# Nanobody mutations against endoribonuclease YbeY

The target was endoribonuclease YbeY from Chloroflexota.

Target sequence: MNIFVDVAPEFTDMVDTRRVEQAIQTTVQHVAPEKTTAGVSLSVATSETVQELNRQYRGVNAPTDVLSFGNESDPDFPDVEPDSAGYLGDIIIAGPVAAAQAAAAGHSTAEEILLLSVHGTLHLLGFDHNSDAAKARMWAAQQQVMDVLNLSHVQPTEA

Starting nanobody, numbered sequentially along the chain: QVKLQESGGGLVQPGGSLRLSCASSVPILSFNIMGWYRQAPGKQRELVAGIFRGGGTNYADSVKGRFTISRDDAKNTVFLQMNSLTTEDTAVYYCNAARIYGDGSTDYWGQGTQVTVSS

In silico complex, binder last:
């Protein structure tokens, strides 16, 4: 896969870029192996950057831990094969939110960022948690990937 | 140097259609998000439609069902198909492209193209 990781300078010490790339690759290989040649970018960003994107493109003026911008199309429009074939989308993680979540959960910030990388990639692959059934399916896939990464001890804060 | 050039604006009657184009001097895959904004006289610039590098889209409520954003990565061009136009759609339309970095984002803007809906 073509995986691009960008980290704001203040978060460099909390991000293992090689493990983030591995987390993304492993998620795609596990869930959608036909898409393992696709491009993905991930940014570890300030809370202000994430909040502004959330406000501008999701209509929500609040910080969040991770945003994913994938191939979500309005179902009223015909499907069109994108000319950018092989690009899954962009993941943006709020570094300070990840740090706070890691502290609350009792694992490192680097481990939380790996969890959010898996979670964000599942969103790019069409998973959601809009129903109890969709949530269970997404969390099962997430747990399976975290097990493959030897991160079984890393638990979501609200699990 | 990034340059965005809009075209396709003009005068159209209510109920008519226009197709806007935004040509980029660099590969549009280098941008995380592209979109169209508009500014009517005396109003603030507002987002009309956005398209993400992965192909996903979002629209302002006022244009949903009437406007369609699309991209052609081989031609480095983003389009806005505008149908069922009303006088409320009269504005200068601006192409925007954004690169998102961890410590902020960089926006690039075209010079704008005038759309006038008038009988």
């Amino acid at each position: 896969m073509n995986i691009f990781v960008d980290v704001a300078p203040e978060f460099t010490d909390m991000v293992d870029t090689r493990r983030v790339e591995q987390a993304i690759q492993t998620t795609v290989q596990h869930v959608a192996p036909e898409k393992t040649t696709a491009g993905v970018s991930l940014s570890v960003a300030t809370s202000e950057t994430v909040q502004e994107l959330n406000r501008q493109y999701r209509g929500v003026n609040a910080p969040t831990d991770v945003l994913s911008f994938g191939n979500e199309s309005d179902p009223d429009f015909p499907d069109v094969e994108p000319d950018s074939a092989g690009y899954l989308g962009d993941i943006i993680i709020a570094g300070p939110v990840a740090a706070a979540q890691a502290a609350a959960a009792g694992h490192s910030t680097a481990e939380e960022i790996l969890l959010l990388s898996v979670h964000g990639t599942l969103h790019l692959l069409g998973f959601d948690h809009n129903s109890d059934a969709a949530k269970a399916r997404m969390w099962a896939a997430q747990q399976q990937v975290m097990d493959v990464l030897n991160l079984s001890h890393v638990q979501p804060t609200e699990a | 140097q990034v340059k965005l050039q809009e075209s396709g604006g003009g005068l159209v009657q209510p109920g008519g259609s226009l197709r806007l184009s935004c040509a980029s001097s660099v590969p549009i895959l280098s941008f995380n998000i592209m979109g169209w904004y508009r500014q009517a006289p005396g109003k603030q610039r507002e987002l009309v439609a956005g398209i993400f590098r992965g192909g996903g889209t979002n629209y302002a409520d006022s244009v949903k069902g009437r406007f369609t954003i699309s991209r052609d990565d081989a031609k480095n061009t983003v389009f806005l198909q505008m149908n069922s136009l009303t006088t409320e759609d009269t504005a200068v339309y601006y192409c925007n492209a954004a690169r998102i970095y961890g410590d902020g984002s960089t926006d690039y803007w075209g010079q704008g193209t005038q759309v006038t809906v008038s009988s």

Every structure here was predicted, and every outcome was computed from those predictions rather than measured.

1. The variant combining I33V in CDR1 with G56S in CDR2 ranked better than the start and became the working design. Binder Val33 lay against target Tyr57, as isoleucine had. Binder Ser56 kept the backbone hydrogen bond to target Gly70, added packing against Phe69 and Glu72, and hydrogen-bonded to Glu72, although binder Thr57 lost its own bond to that residue. A small polar side chain plausibly suited this target loop, but neither mutation was tested alone.

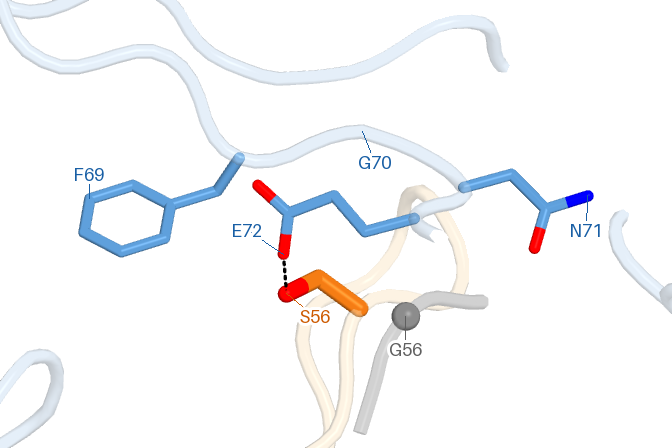
G56S beside target Phe69, Gly70 and Glu72, with the old side chain in gray, the new one in orange and target residues in blue. Each close-up shows one of several predicted models, with close polar atoms joined by dashes; only those that persist from model to model count as bonds in the text.

2. N58W in CDR2 and D103S in CDR3 together had a strongly negative predicted effect. Binder Trp58 rested on target Tyr57, as asparagine had, while binder Ser103 gave up the packing against target Pro9. The nanobody shifted, and its Ser56 lost contacts with target Phe69 and Glu72. Either mutation could have been responsible.

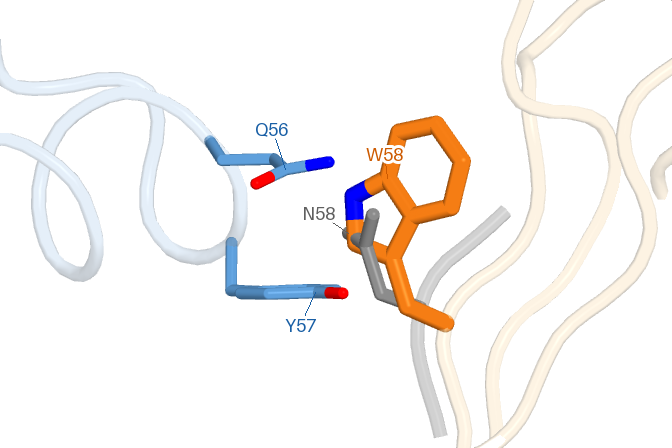
N58W next to target Gln56 and Tyr57.

3. With N32Y in CDR1, the variant ranked far worse than the working design. Binder Asn32 had hydrogen-bonded to target Asp90, whereas tyrosine leaned on target Leu53 in an altered pose. Binder Val33 and Arg53 lost their contacts with target Tyr57 and Tyr87, respectively. The ring probably could not fit where the short amide had met the carboxylate.

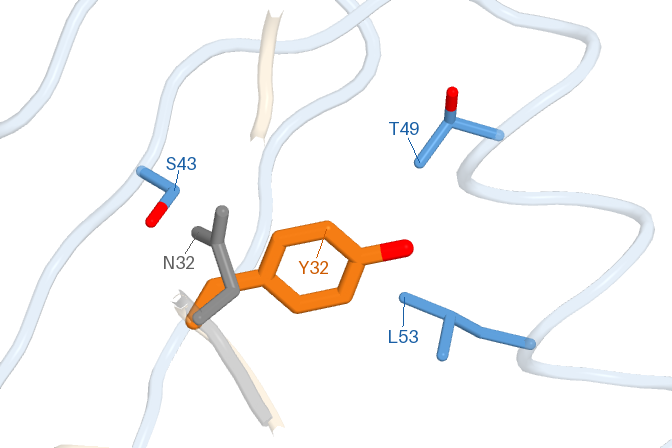
N32Y near target Ser43, Thr49 and Leu53, with the old binder overlaid on the new pose.

4. S105I in CDR3 was superior by the score and joined I33V and G56S in the working design. Binder Ser105 had made no consistent contact, but isoleucine packed against Glu52 and Leu53 on a target helix. Covering the leucine and the nonpolar stem of the glutamate probably outweighed losses elsewhere, including the contact between binder Ser56 and target Phe69.

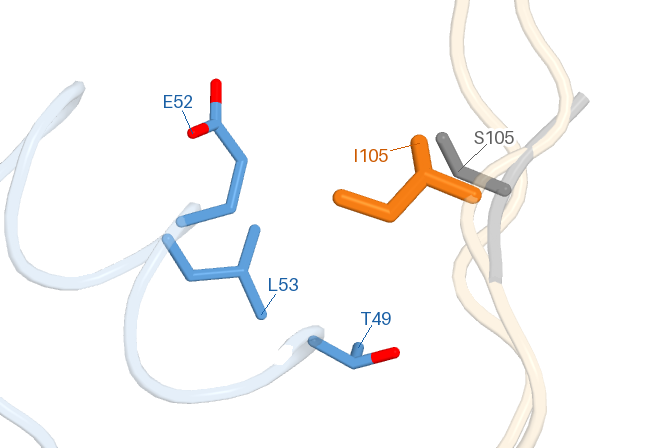
S105I alongside target Thr49, Glu52 and Leu53.

5. The predicted effect of G54N in CDR2 was strongly negative. Binder Gly54 had only grazed the target around Gly70 and Tyr87 to Gly89. Asparagine packed there and hydrogen-bonded to the backbone of target Gly70 and Leu88, but binder Ser56 lost its backbone bond to Gly70, and binder Asn58 its packing against target Tyr57. Making room for a side chain apparently cost more than the new contacts returned.

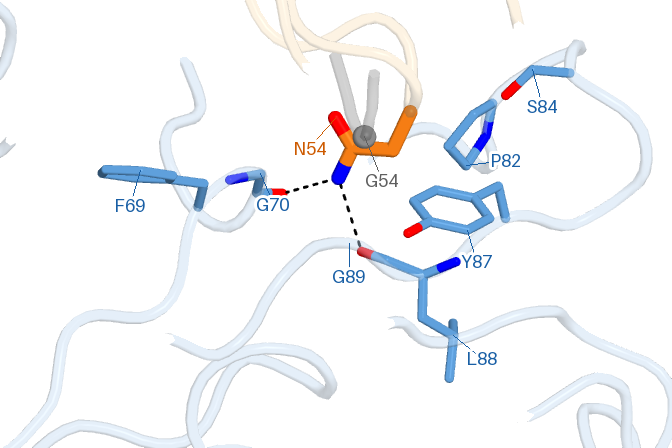
G54N among target Gly70, Tyr87, Leu88 and Gly89.

6. Pairing F52M with G54D in CDR2 gave a variant that ranked far worse. Binder Phe52 had sat against target Tyr57 and Phe69, but the variant could not be placed reliably, so its contacts were unknown. Both removing the ring and crowding a charge into binder position 54 were plausible causes.

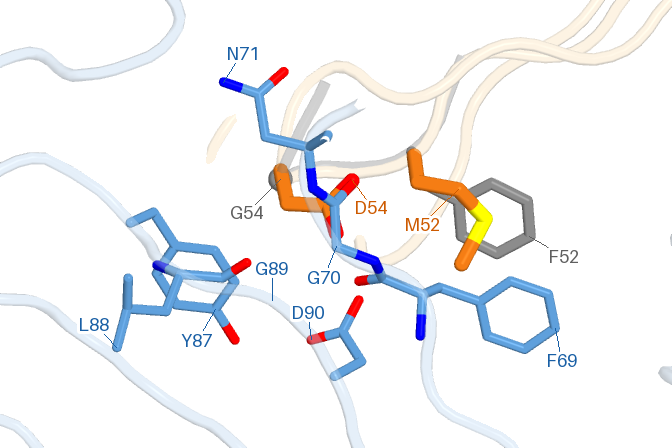
F52M and G54D overlaid on the working design's pose, near target Phe69, Gly70, Tyr87 and Asp90.

7. I105L in CDR3 was inferior by the score. Leucine reached the same target residues as isoleucine, Glu52 and Leu53, and binder Gly104 even gained a backbone hydrogen bond to target Thr49. The contacts did not explain the decline.

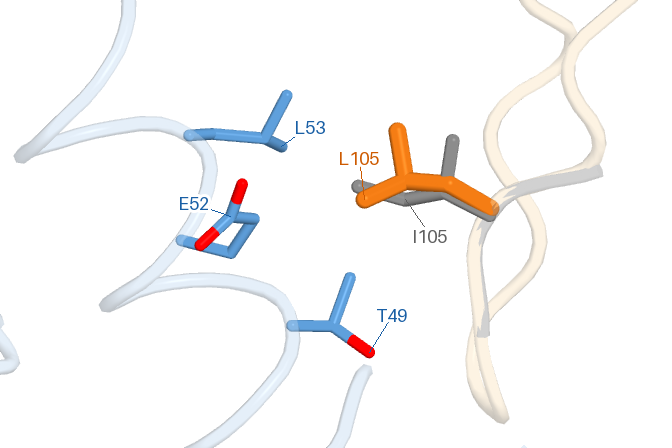
I105L beside target Thr49, Glu52 and Leu53.

8. The CDR2 mutation G55A ranked worse than the working design. Like glycine, alanine only brushed target Gly70 and Asn71, adding a faint contact with Asp79. Elsewhere, binder Asn32 lost both its hydrogen bond and its packing with target Asp90. Glycine permits backbone angles that alanine disfavors, so the methyl group may have strained the loop.

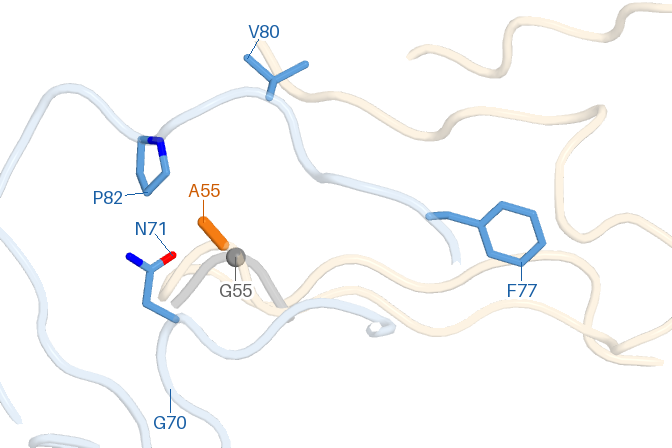
G55A near target Gly70, Asn71 and Phe77.

9. L29F in CDR1 combined with G54R in CDR2 was far inferior by the score. Binder Phe29 reached target Tyr87, where leucine had made no lasting contact. Binder Arg54 pressed against target Gly70, Tyr87 and Leu88 but brought its positive charge near target Lys35. The pose moved, and binder Asn32 let go of target Asp90. Crowding and repulsion at position 54 were likely contributors, though the pair did not isolate them.

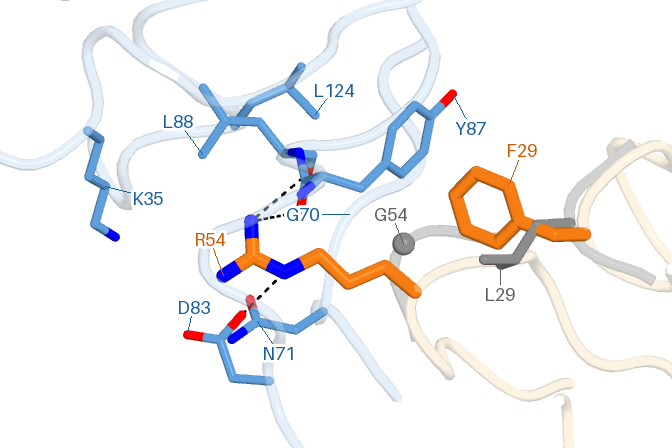
G54R and L29F with target Lys35, Gly70, Tyr87 and Leu88.

10. For L29Y in CDR1, the predicted effect was roughly neutral, and the working design kept Leu29. Tyrosine added packing against target Tyr87, and binder Lys64 gained a salt bridge to target Asp74 and contact with Phe77. Binder Asn32, however, stopped packing against target Asp90, so gains and losses may have cancelled.

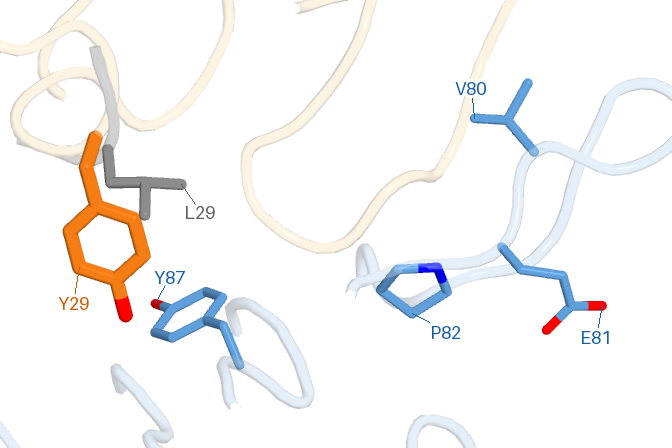
L29Y near target Val80, Pro82 and Tyr87.

11. F52L in CDR2 ranked far worse on its own. No dependable pose emerged once leucine replaced the ring that had met target Tyr57 and Phe69. Together with the earlier methionine variant, this suggested that the site needed a broad aromatic face and that hydrophobicity alone was insufficient.

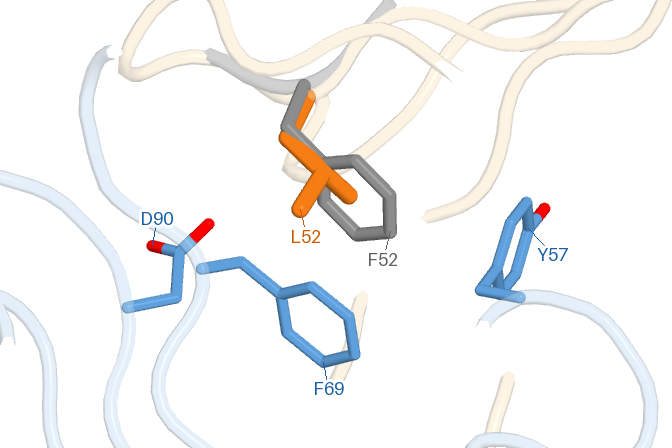
F52L overlaid on the working design's pose, beside target Tyr57, Phe69 and Asp90.

12. Introducing G54H and S56M into CDR2 had a large negative predicted effect. Binder Gly54 had skimmed the target, and binder Ser56 had hydrogen-bonded to target Gly70 and Glu72. The variant's placement was too uncertain to read new contacts. Two bulkier side chains may have crowded the loop, but their shares could not be separated.

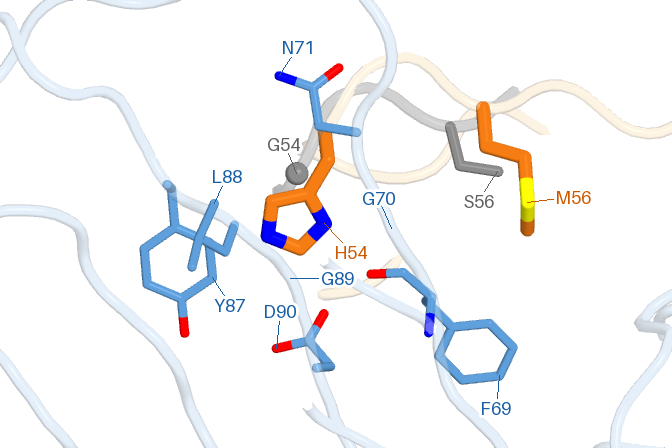
G54H and S56M with target Phe69, Gly70, Asn71 and Tyr87.

13. T57H in CDR2 ranked about level with the working design and was not retained. Threonine had made only glancing contact with target Glu72, and histidine did likewise with Glu72 and Asp74. Binder Asn58 lost its hydrogen bond to the backbone of target Tyr57, with little apparent cost. Binder position 57 seemed peripheral.

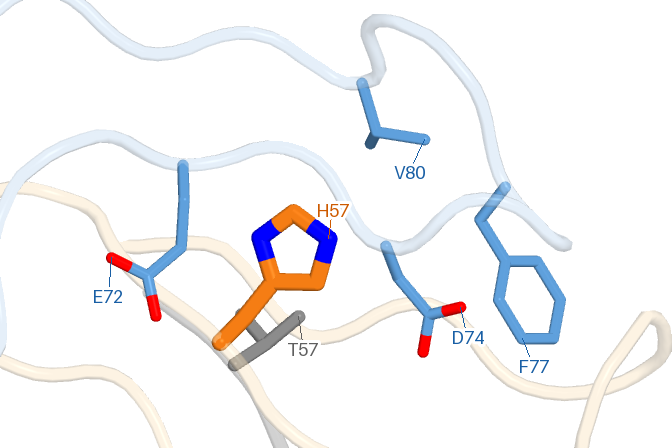
T57H near target Glu72, Asp74 and Phe77.

14. The variant with S56P in CDR2 and I100A in CDR3 was far inferior by the score, and its pose was unresolved. Proline lacks both a backbone NH and a hydroxyl, which could have undermined the serine's bonds to target Gly70 and Glu72. Alanine shortened the side chain that had covered target Leu53. Either change might have sufficed.

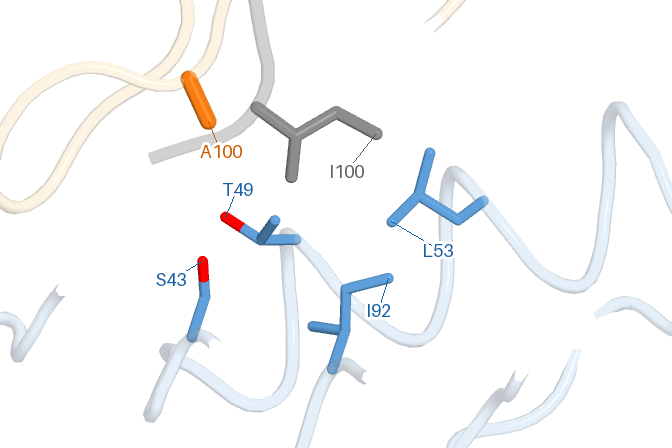
I100A overlaid on the working design's pose, near target Ser43, Leu53 and Ile92.

15. Y101N and D103A, both in CDR3, left the ranking essentially unchanged and were not carried forward. Binder Asn101, like tyrosine, only skirted target Asp6, Ala45 and Thr49. Binder Ala103 lost the contact with target Pro9, and binder Gly102 its backbone bond to target Thr46. New contacts, including a salt bridge from binder Lys64 to target Asp74, may have compensated.

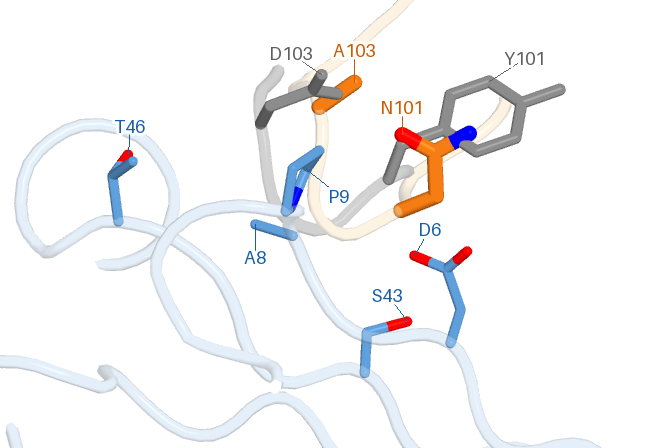
Y101N and D103A beside target Asp6, Pro9 and Thr46.

16. G54W in CDR2 ranked far worse than the working design. Glycine had lain lightly against target Tyr87, Leu88 and Gly89, whereas the tryptophan variant had no trustworthy placement. This fitted the other mutations at binder position 54, where a side chain probably either lacked room or distorted the loop.

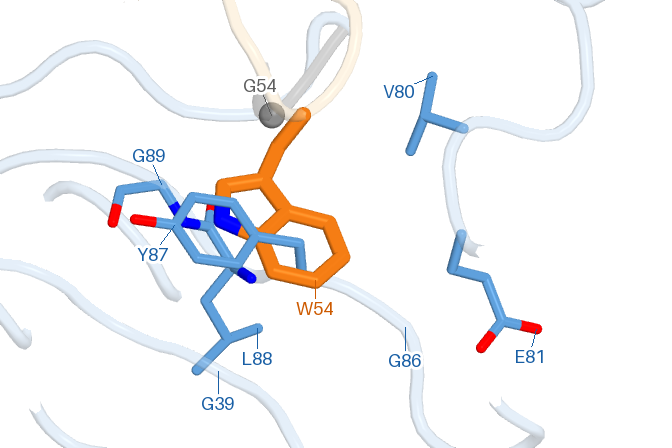
G54W overlaid on the working design's pose, near target Tyr87, Leu88 and Gly89.

The best design overall carried I33V, G56S and S105I. It ranked far better than the start, and its interface was predicted with moderate confidence.

Final sequence: QVKLQESGGGLVQPGGSLRLSCASSVPILSFNVMGWYRQAPGKQRELVAGIFRGGSTNYADSVKGRFTISRDDAKNTVFLQMNSLTTEDTAVYYCNAARIYGDGITDYWGQGTQVTVSS

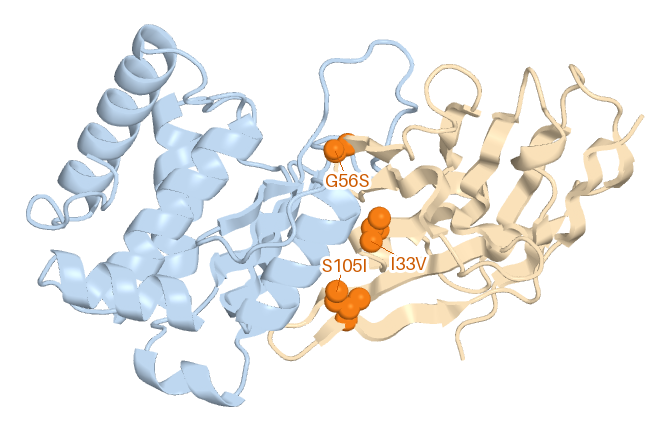
The whole final complex, with the target in pale blue, the binder in pale orange and the side chains changed by I33V, G56S and S105I as orange spheres.

The predictions favored a binder with aromatic Phe52 against target Tyr57 and Phe69, and with binder Val33, Leu47 and Asn58 also gathered around that tyrosine. At the target helix they favored branched hydrophobic side chains: binder Ile100 and Ile105 covered target Leu53, and isoleucine outranked both serine and leucine at position 105.

On the polar side, the favored design met target Asp90 with the short amide of Asn32 and a salt bridge from Arg53. Its small Ser56 bonded to target Gly70 and Glu72, its Tyr37 to target Gln56, and its Gly102 backbone to target Asp6 and Thr46. Binder Tyr37, Leu47, Arg53 and Gly102 were never mutated, so their roles rested on modelled contacts alone.

The predictions argued against replacing binder Gly54 or Gly55, removing the ring at position 52, or adding one at position 32. Binder positions 29, 57, 101 and 103 tolerated some changes without benefit, and added contacts often failed to help when established hydrogen bonds were lost with them.